# A minibinder for a DUF1579 domain-containing protein

The site on this DUF1579 domain-containing protein posed a problem of mixed chemistry. Its strands and loops set aromatic and aliphatic side chains among hydroxyls, carboxylates and exposed backbone. A binder had to cover the greasy parts without leaving the polar groups short of partners. All structures and effects described here were predicted, and none rests on a binding measurement.

Target sequence: MEPDKSNECPLHGAGVSAQSMVGRRLAEVVGSWHMYGSAAPAGPLDVWLIDDRGAAIHLTTGSDWCLIIEASKPHAGYDMGDSGRVTVGTIGEETPFADHIGEDVLEVREEYALNTGRVALELAFPTGRVRCESWAGDLRLTSV

Starting minibinder, 64 residues: MKLEELPKEVQESFKEVVDEYKLSDEEKEGLLIWIELKVGPRGIDNVSIDEYRMIIDNFKKKLR

The predicted pose of the binder on its target:
């Protein structure tokens, strides 16, 4: 029986299994934002979930609209010249994850699409759930 | 970033989308921003031509 490759992102691979997050305590959330002109960013480009031992899980969207999950630390912000800049910093109260700092991840659920790979992740915390998804190549975070 | 900084094959793909969809100057800038954000901290030279084409193709799906 041949393995089913339709669940793997063709450009970015499988990354890290979301199951590795179960039992880890969320200690900090770091995000990145595209700052351009005077408009407030719609949402972050990247999110890093940092547990109480300092290990980071990076969530972002791939060029093929998959949801990337990988074990990597936040990068520095960078300048884009006339196109603005990317800033990186600890997320305040504007993310669904803010309500879950100090909570253990109880359960995760991944969603896949044919020929894209993983497209969504739900994390269950004692006080609620957060859905992370690639929405037309944009990272979208919602309480569910 | 500037269009001229991208690989030649990517510049050609960019121009094809501009011509096909009659992109305004604002939309052209939006596509360049989209490309730079998907390249991210990797840098222009660390992204394959196939990935660049997918970035551009997916921008087309955001157009009306």
């Amino acid at each position: 029986m041949e393995p089913d490759k339709s669940n793997e992102c063709p450009l970015h691979g499988a990354g890290v299994s979301a199951q590795s997050m179960v039992g880890r305590r969320l200690a900090e959330v770091v995000g990145s934002w595209h700052m351009y002109g005077s408009a407030a960013p719609a949402g972050p480009l990247d999110v890093w979930l940092i547990d109480d031992r300092g290990a980071a899980i990076h969530l972002t969207t791939g060029s093929d609209w998959c949801l990337i999950i990988e074990a990597s630390k936040p990068h520095a912000g960078y300048d884009m010249g006339d196109s603005g800049r990317v800033t990186v910093g600890t997320i305040g109260e504007e993310t669904p994850f803010a309500d879950h700092i100090g909570e253990d991840v109880l359960e995760v659920r991944e969603e896949y699409a044919l020929n894209t790979g993983r497209v969504a992740l739900e994390l269950a915390f004692p006080t609620g759930r957060v859905r992370c998804e690639s929405w037309a190549g944009d990272l979208r975070l919602t309480s569910v | 970033m500037k269009l001229e900084e991208l690989p030649k094959e990517v510049q050609e793909s960019f121009k094809e989308v501009v011509d096909e969809y009659k992109l305004s100057d604002e939309e052209k800038e939006g596509l360049l921003i989209w490309i730079e954000l998907k390249v991210g901290p990797r840098g222009i030279d660390n992204v394959s031509i196939d990935e660049y084409r997918m970035i551009i193709d997916n921008f087309k799906k955001k157009l009306r």

The starting design met the target mainly through its second and third helices. Helix 2 ran past the target's His34, Tyr36, Leu45, Met80 and Ser83, while helix 3 faced Leu11, Ser63, Asp64, Trp65 and Asp138. Each candidate carried a single edit to the best design so far, called the reference, and was compared with it. Edited positions always belong to the binder.

1. Changing lysine 62 to isoleucine, in helix 3, left the ranking about where it was. The lysine had formed a salt bridge with the target's Asp138 and a hydrogen bond to the backbone of Ala136. Isoleucine gave up both and lay against the target's Trp65, while helix 2 lost contacts with His34 and Gly137. The new nonpolar contact may have offset the losses. The starting design remained the reference.

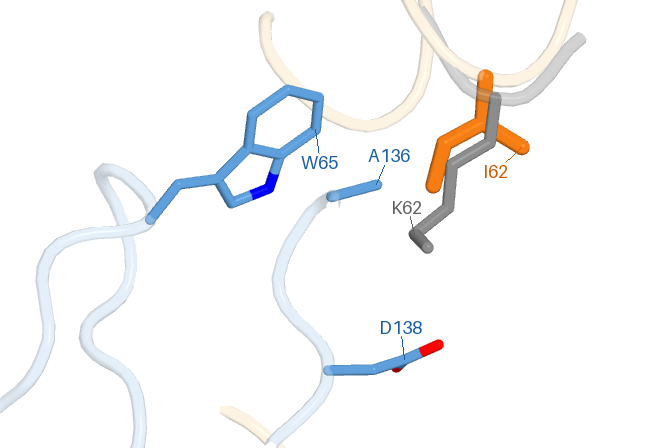
Lysine 62 to isoleucine, with the old side chain in gray, the new one in orange and the target's Trp65, Ala136 and Asp138 in blue. In every panel, a dashed line is a polar contact in that particular model; the text goes by what most predictions agree on, which may be fewer bonds.

2. With asparagine 58 changed to tyrosine, the binder was more likely to bind, by the model. This helix 3 asparagine had touched the target's Trp65 and hydrogen-bonded to the backbone of Ser63. Tyrosine dropped that bond and rested against both Asp64 and Trp65, and the binder's Trp34 moved its contact from Gly137 to Trp65. A broad aromatic ring probably covered this surface better than a small amide could. The candidate became the reference.

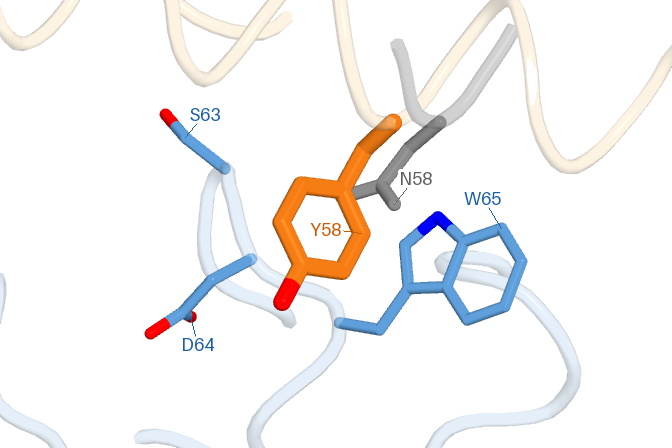
Asparagine 58 to tyrosine, shown with the target's Ser63, Asp64 and Trp65.

3. The edit of glutamate 29 to glutamine, in helix 2, was expected to leave affinity essentially unchanged. Both side chains hydrogen-bonded to the target's Ser83. An amide can partner a hydroxyl much as a carboxylate can, so the negative charge appeared dispensable here. The edit was not kept.

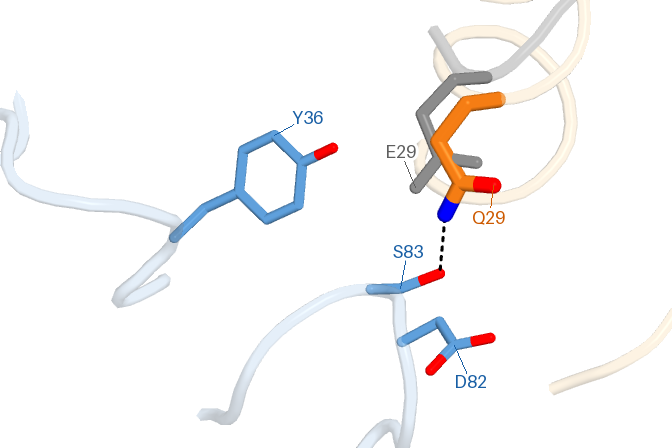
Glutamate 29 to glutamine, near the target's Tyr36, Asp82 and Ser83.

4. Changing lysine 38 to histidine, also in helix 2, ranked far lower. The lysine had lain along the target's Gly62 and Ser63, hydrogen-bonding to the side chain of Thr61 and to the backbone of Thr61 and Gly137. Histidine retained only the contact with Ser63, and the binder's Glu51 and Met54 lost interactions too. A short, rigid ring presumably could not replace an ammonium group that reached several acceptors at once. Lysine stayed.

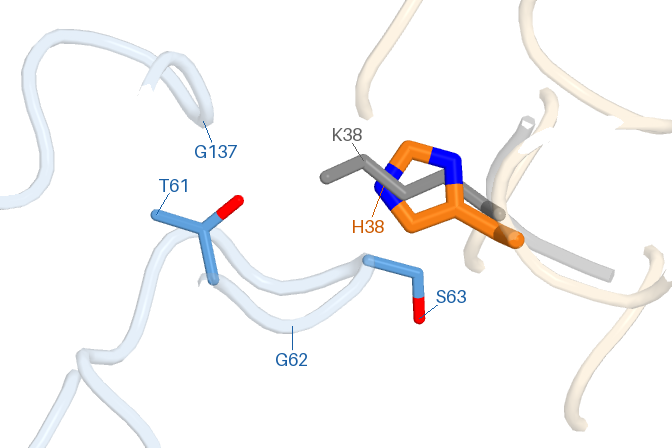
Lysine 38 to histidine, with Thr61, Gly62, Ser63 and Gly137 of the target.

5. The edit of glutamate 36 to glutamine was expected to enhance affinity. From helix 2, the glutamate had simply leaned on the target's Met80. Glutamine kept that contact and added a hydrogen bond to Ser83. The backbone of the binder's Met1 also bonded to Ser83, and its Glu29 settled against the target's Tyr36, although Ile33 lost contact with Ser83 and Glu51 lost its bond to Ser63. A neutral amide may have been easier to bury beside methionine than a charge. This design was carried forward as the reference.

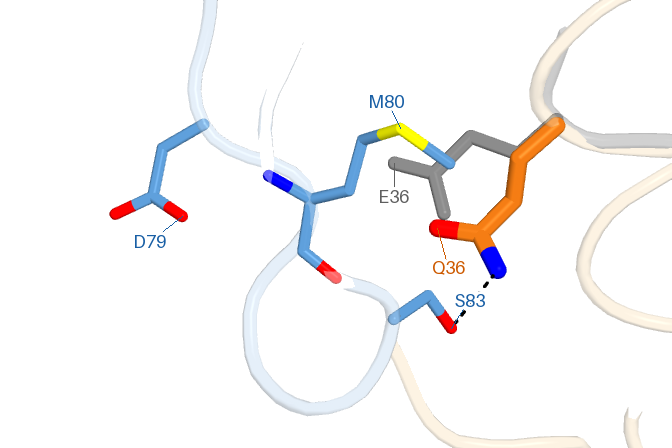
Glutamate 36 to glutamine, beside the target's Asp79, Met80 and Ser83.

6. Replacing glutamate 29 with arginine made the binder less likely to bind, by the model. In the current reference, the glutamate hydrogen-bonded to the target's Tyr36 and Ser83. Arginine kept the Ser83 bond and reached Asp82, but touched Tyr36 without bonding to it. The binder's Met1 and Gln36 both lost their bonds to Ser83, suggesting that the longer side chain disturbed the surrounding network. The reference stood.

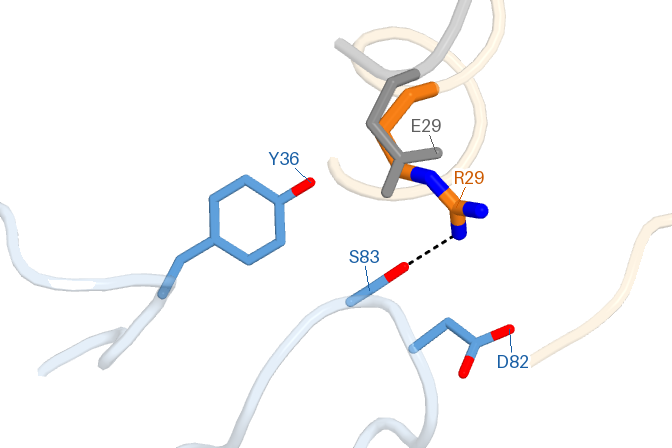
Glutamate 29 to arginine, with the target's Tyr36, Asp82 and Ser83.

7. A candidate changing methionine 1 to proline, at the amino terminus, ranked about level with the reference. The methionine's backbone had hydrogen-bonded to the target's Ser83 and to the backbone of Met80. Proline made neither bond and only grazed Met80, while the binder's Glu51 regained its bond to Ser63. The terminal bonds therefore seemed not to be essential. Methionine was retained.

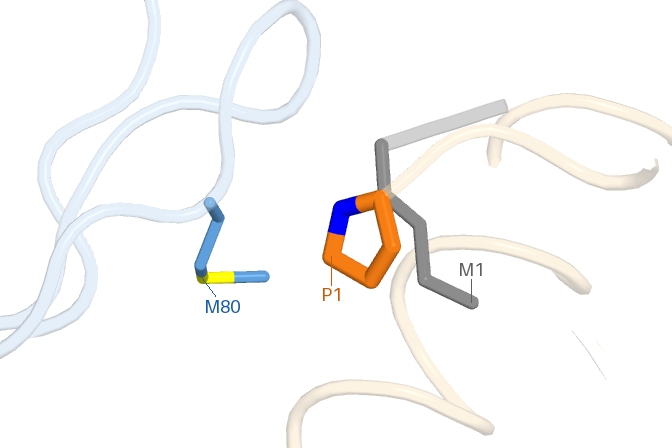
Methionine 1 to proline, next to the target's Met80.

8. Changing lysine 62 to glutamine was expected to reduce affinity. By this stage the lysine lay against the target's Trp65 as well as bonding to Ala136 and pairing with Asp138. Glutamine made only faint contact with Trp65 and Ala136, and the binder's Met1 and Glu29 also lost interactions. Unlike the isoleucine tried on the starting design, it seemed to offer little nonpolar contact in return for the salt bridge. The edit was dropped.

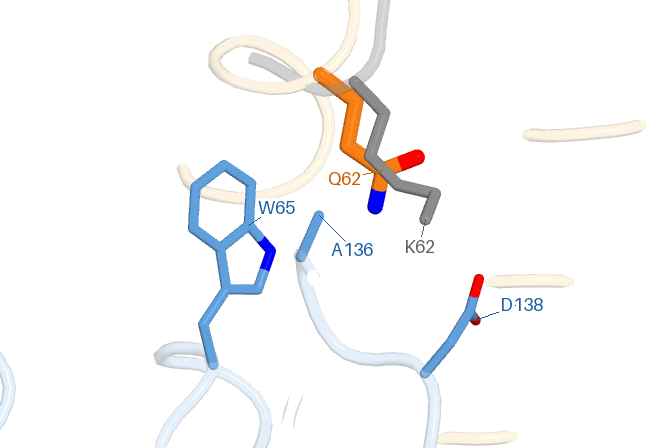
Lysine 62 to glutamine, shown with Trp65, Ala136 and Asp138 of the target.

9. The edit of lysine 38 to histidine, repeated on the current reference, left the binder far less likely to bind, by the model. The hydrogen bonds to the target's Thr61 and Gly137 disappeared again, along with the Gly62 contact. A new contact between the binder's Trp34 and the target's Ser63 evidently did not compensate. This time the other contacts survived, which pointed more directly to the lysine's own bonds as the cause. The reference was unchanged.

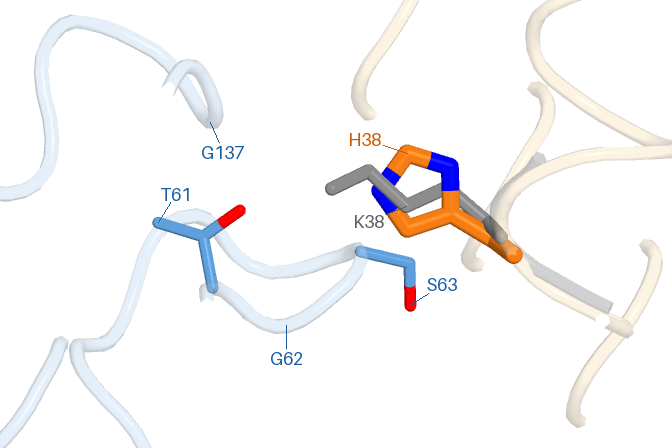
Lysine 38 to histidine, among the target's Thr61, Gly62, Ser63 and Gly137.

10. With lysine 61 changed to serine in helix 3, the candidate ranked far lower and was set aside. Both residues touched the target's Trp65. Elsewhere, the binder's Met1 lost its bond to Ser83 and Glu29 its contact with Tyr36, while Glu51 gained a bond to Ser63. These changes did not readily explain so large a drop. Lysine's long aliphatic stem may have covered the indole more fully, and lysine also tends to support a helix better than serine.

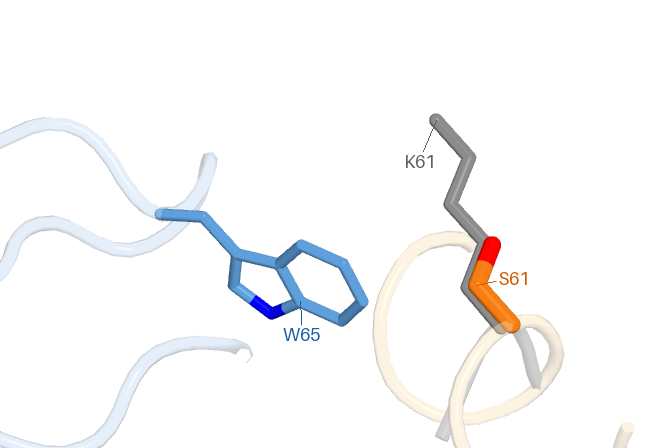
Lysine 61 to serine, beside the target's Trp65.

11. Changing lysine 62 to arginine made no appreciable difference to predicted affinity. Arginine reproduced the contact with the target's Trp65, the hydrogen bond to the Ala136 backbone and the salt bridge with Asp138. Either long, positively charged side chain apparently served, and the reference kept its lysine.

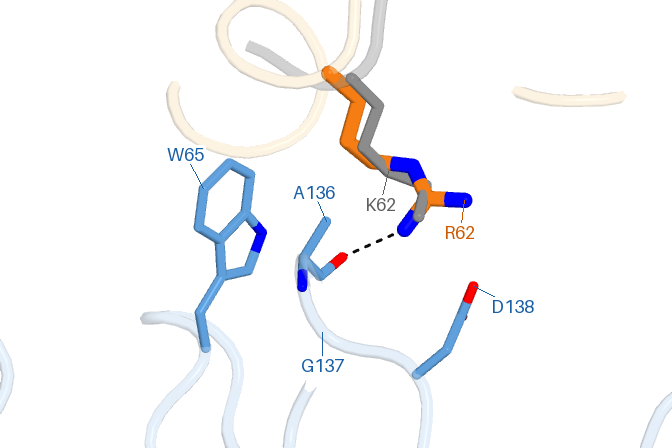
Lysine 62 to arginine, with the target's Trp65, Ala136, Gly137 and Asp138.

12. The edit of methionine 1 to isoleucine ranked lower. Isoleucine preserved the backbone hydrogen bond with the target's Met80 but lost the one to Ser83. Since proline had given up both without a penalty, the missing bond did not by itself account for the result. The candidate was discarded.

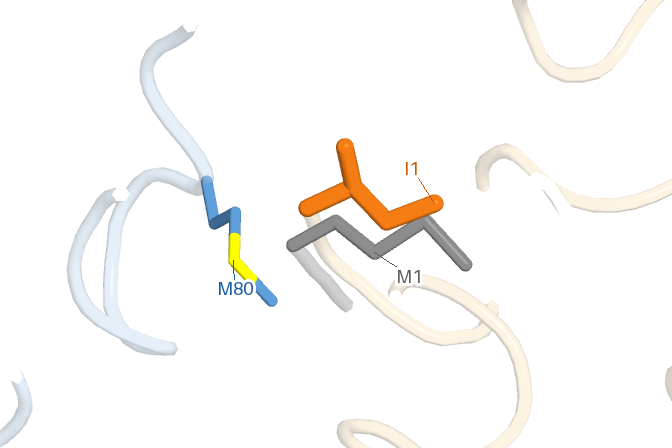
Methionine 1 to isoleucine, shown with Met80 of the target.

13. Shortening isoleucine 33 to valine, in helix 2, was expected to reduce affinity. Isoleucine had spanned the rings of the target's His34 and Tyr36, whereas valine reached only His34. The loss of one carbon probably left this aromatic patch less well covered. Isoleucine remained in place.

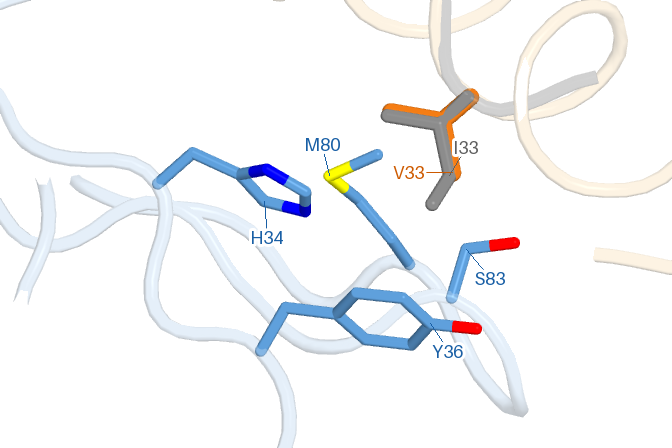
Isoleucine 33 to valine, near the target's His34, Tyr36, Met80 and Ser83.

14. Changing isoleucine 55 to valine, in helix 3, made the binder far less likely to bind, by the model. Valine still touched the target's Ser63, as isoleucine had, and the only contact lost was the distant bond from the binder's Met1 to Ser83. The contacts left the size of the effect unexplained, though the larger side chain may have helped hold the binder's helices in position. The edit was not adopted.

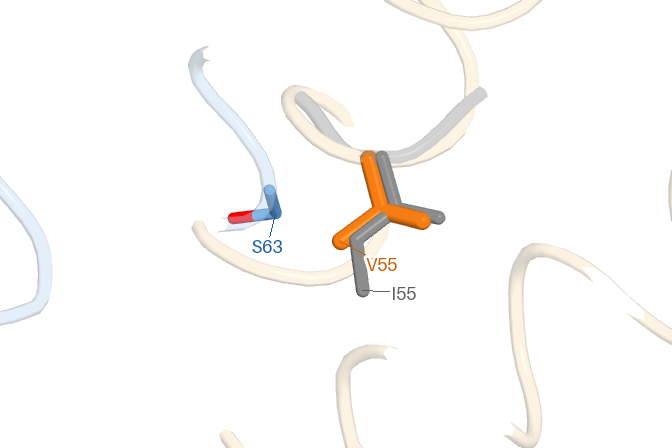
Isoleucine 55 to valine, next to the target's Ser63.

15. A candidate changing leucine 37 to glutamine, in helix 2, was about as likely to bind as the reference, by the model. Leucine had nestled among the target's His34, Leu45 and Met80. Glutamine kept the Leu45 contact, lost Met80 and hydrogen-bonded to His34. The polar bond plausibly balanced the lost hydrophobic contact. With nothing gained, leucine stayed.

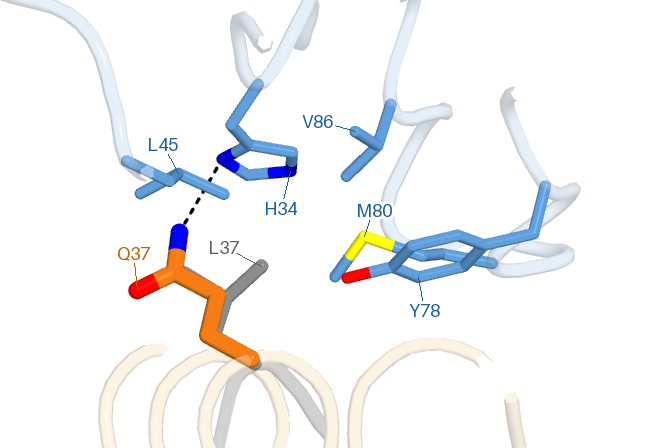
Leucine 37 to glutamine, with the target's His34, Leu45, Tyr78, Met80 and Val86.

16. With glutamate 29 changed to lysine, the design ranked lower. Lysine touched the target's Tyr36, Asp82 and Ser83 and bonded to the Asp82 backbone, but gave up the glutamate's hydrogen bonds to Tyr36 and Ser83. As with arginine, the binder's Met1 and Gln36 lost their bonds to Ser83. Long cations seemed to fit this network poorly, despite the nearby aspartate. The reference was retained.

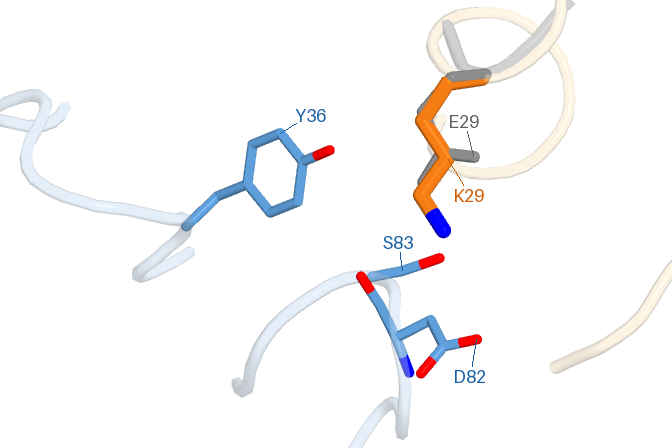
Glutamate 29 to lysine, shown with the target's Tyr36, Asp82 and Ser83.

17. The edit of methionine 54 to isoleucine, in helix 3, was expected to enhance affinity. In the reference, methionine only brushed the target's Leu11, Ser63 and Asp64. Isoleucine sat firmly against them, and the binder's Glu51 recovered its contact and hydrogen bond with Ser63. The compact, branched side chain probably fitted this surface more snugly than flexible methionine. The candidate took over as the reference.

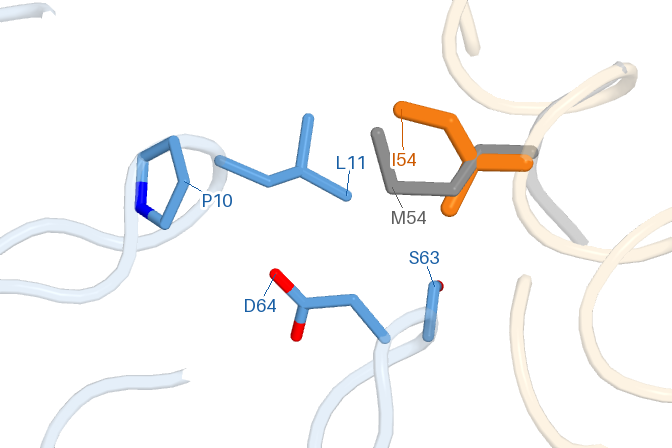
Methionine 54 to isoleucine, beside Pro10, Leu11, Ser63 and Asp64 of the target.

18. Changing isoleucine 33 to histidine left the binder less likely to bind, by the model. Histidine kept the contacts with the target's His34 and Tyr36 and added Ser83. However, the binder's Gln36 lost its bond to Ser83, Lys38 its bond to Gly137 and Glu51 some contact with Ser63. Taken with the valine result, this suggested that the position needed isoleucine's size and shape, and that merely reaching both rings was not enough. The edit was not carried forward.

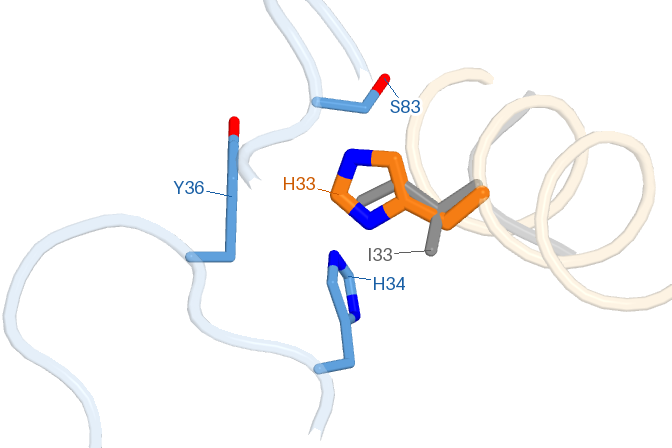
Isoleucine 33 to histidine, with the target's His34, Tyr36 and Ser83.

19. The edit of lysine 38 to leucine was expected to reduce affinity sharply. Leucine touched the target's Ser63, but its side chain could not hydrogen-bond to Thr61 or Gly137. The binder's Glu29, Trp34 and Gln36 lost interactions as well. As with histidine, the likely cause was the removal of a long-reaching donor from a cluster of acceptors. The reference held.

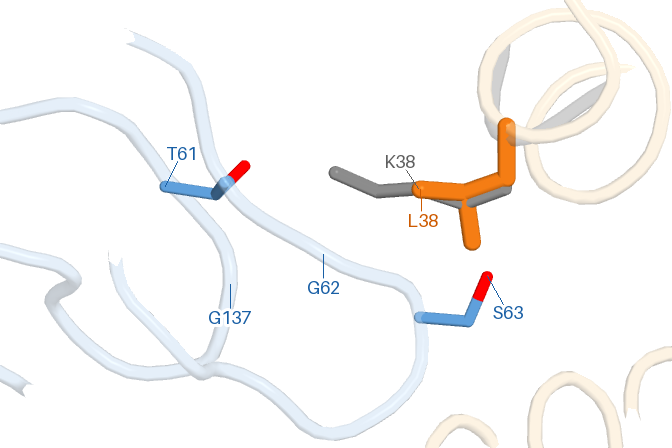
Lysine 38 to leucine, shown with the target's Thr61, Gly62, Ser63 and Gly137.

The best design overall was candidate 17, which combined asparagine 58 to tyrosine, glutamate 36 to glutamine and methionine 54 to isoleucine. It ranked far higher than the starting design, and its interface was predicted with confidence.

Final sequence: MKLEELPKEVQESFKEVVDEYKLSDEEKEGLLIWIQLKVGPRGIDNVSIDEYRIIIDYFKKKLR

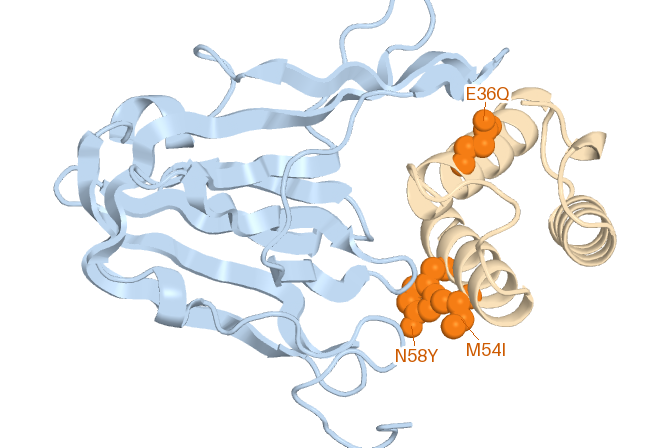
The final complex, with the target in pale blue, the binder in pale orange and the side chains that differ from the start as orange spheres.

On helix 2, the predictions favored lysine at position 38, donating hydrogen bonds to the target's Thr61 and Gly137. Histidine and leucine were both heavily penalized there. Position 33 did best with isoleucine across the target's His34 and Tyr36, ahead of valine or histidine. Near the target's Met80 and Ser83, the model preferred neutral glutamine to glutamate at position 36, and accepted glutamate or glutamine at 29 while disfavoring arginine and lysine. Position 37 tolerated leucine or glutamine, and the amino terminus tolerated methionine or proline better than isoleucine.

On helix 3, the predictions favored close coverage of the target's Leu11 and its stretch from Ser63 to Trp65, with branched isoleucines at 54 and 55, an aromatic tyrosine at 58 and a long lysine at 61. Shrinking 55 to valine or 61 to serine carried large predicted costs, even though their contacts persisted. Position 62 accepted lysine or arginine paired with the target's Asp138, or, in the starting design, isoleucine against Trp65. Glutamine, which supplied neither the charge nor the close contact, was the choice to avoid there.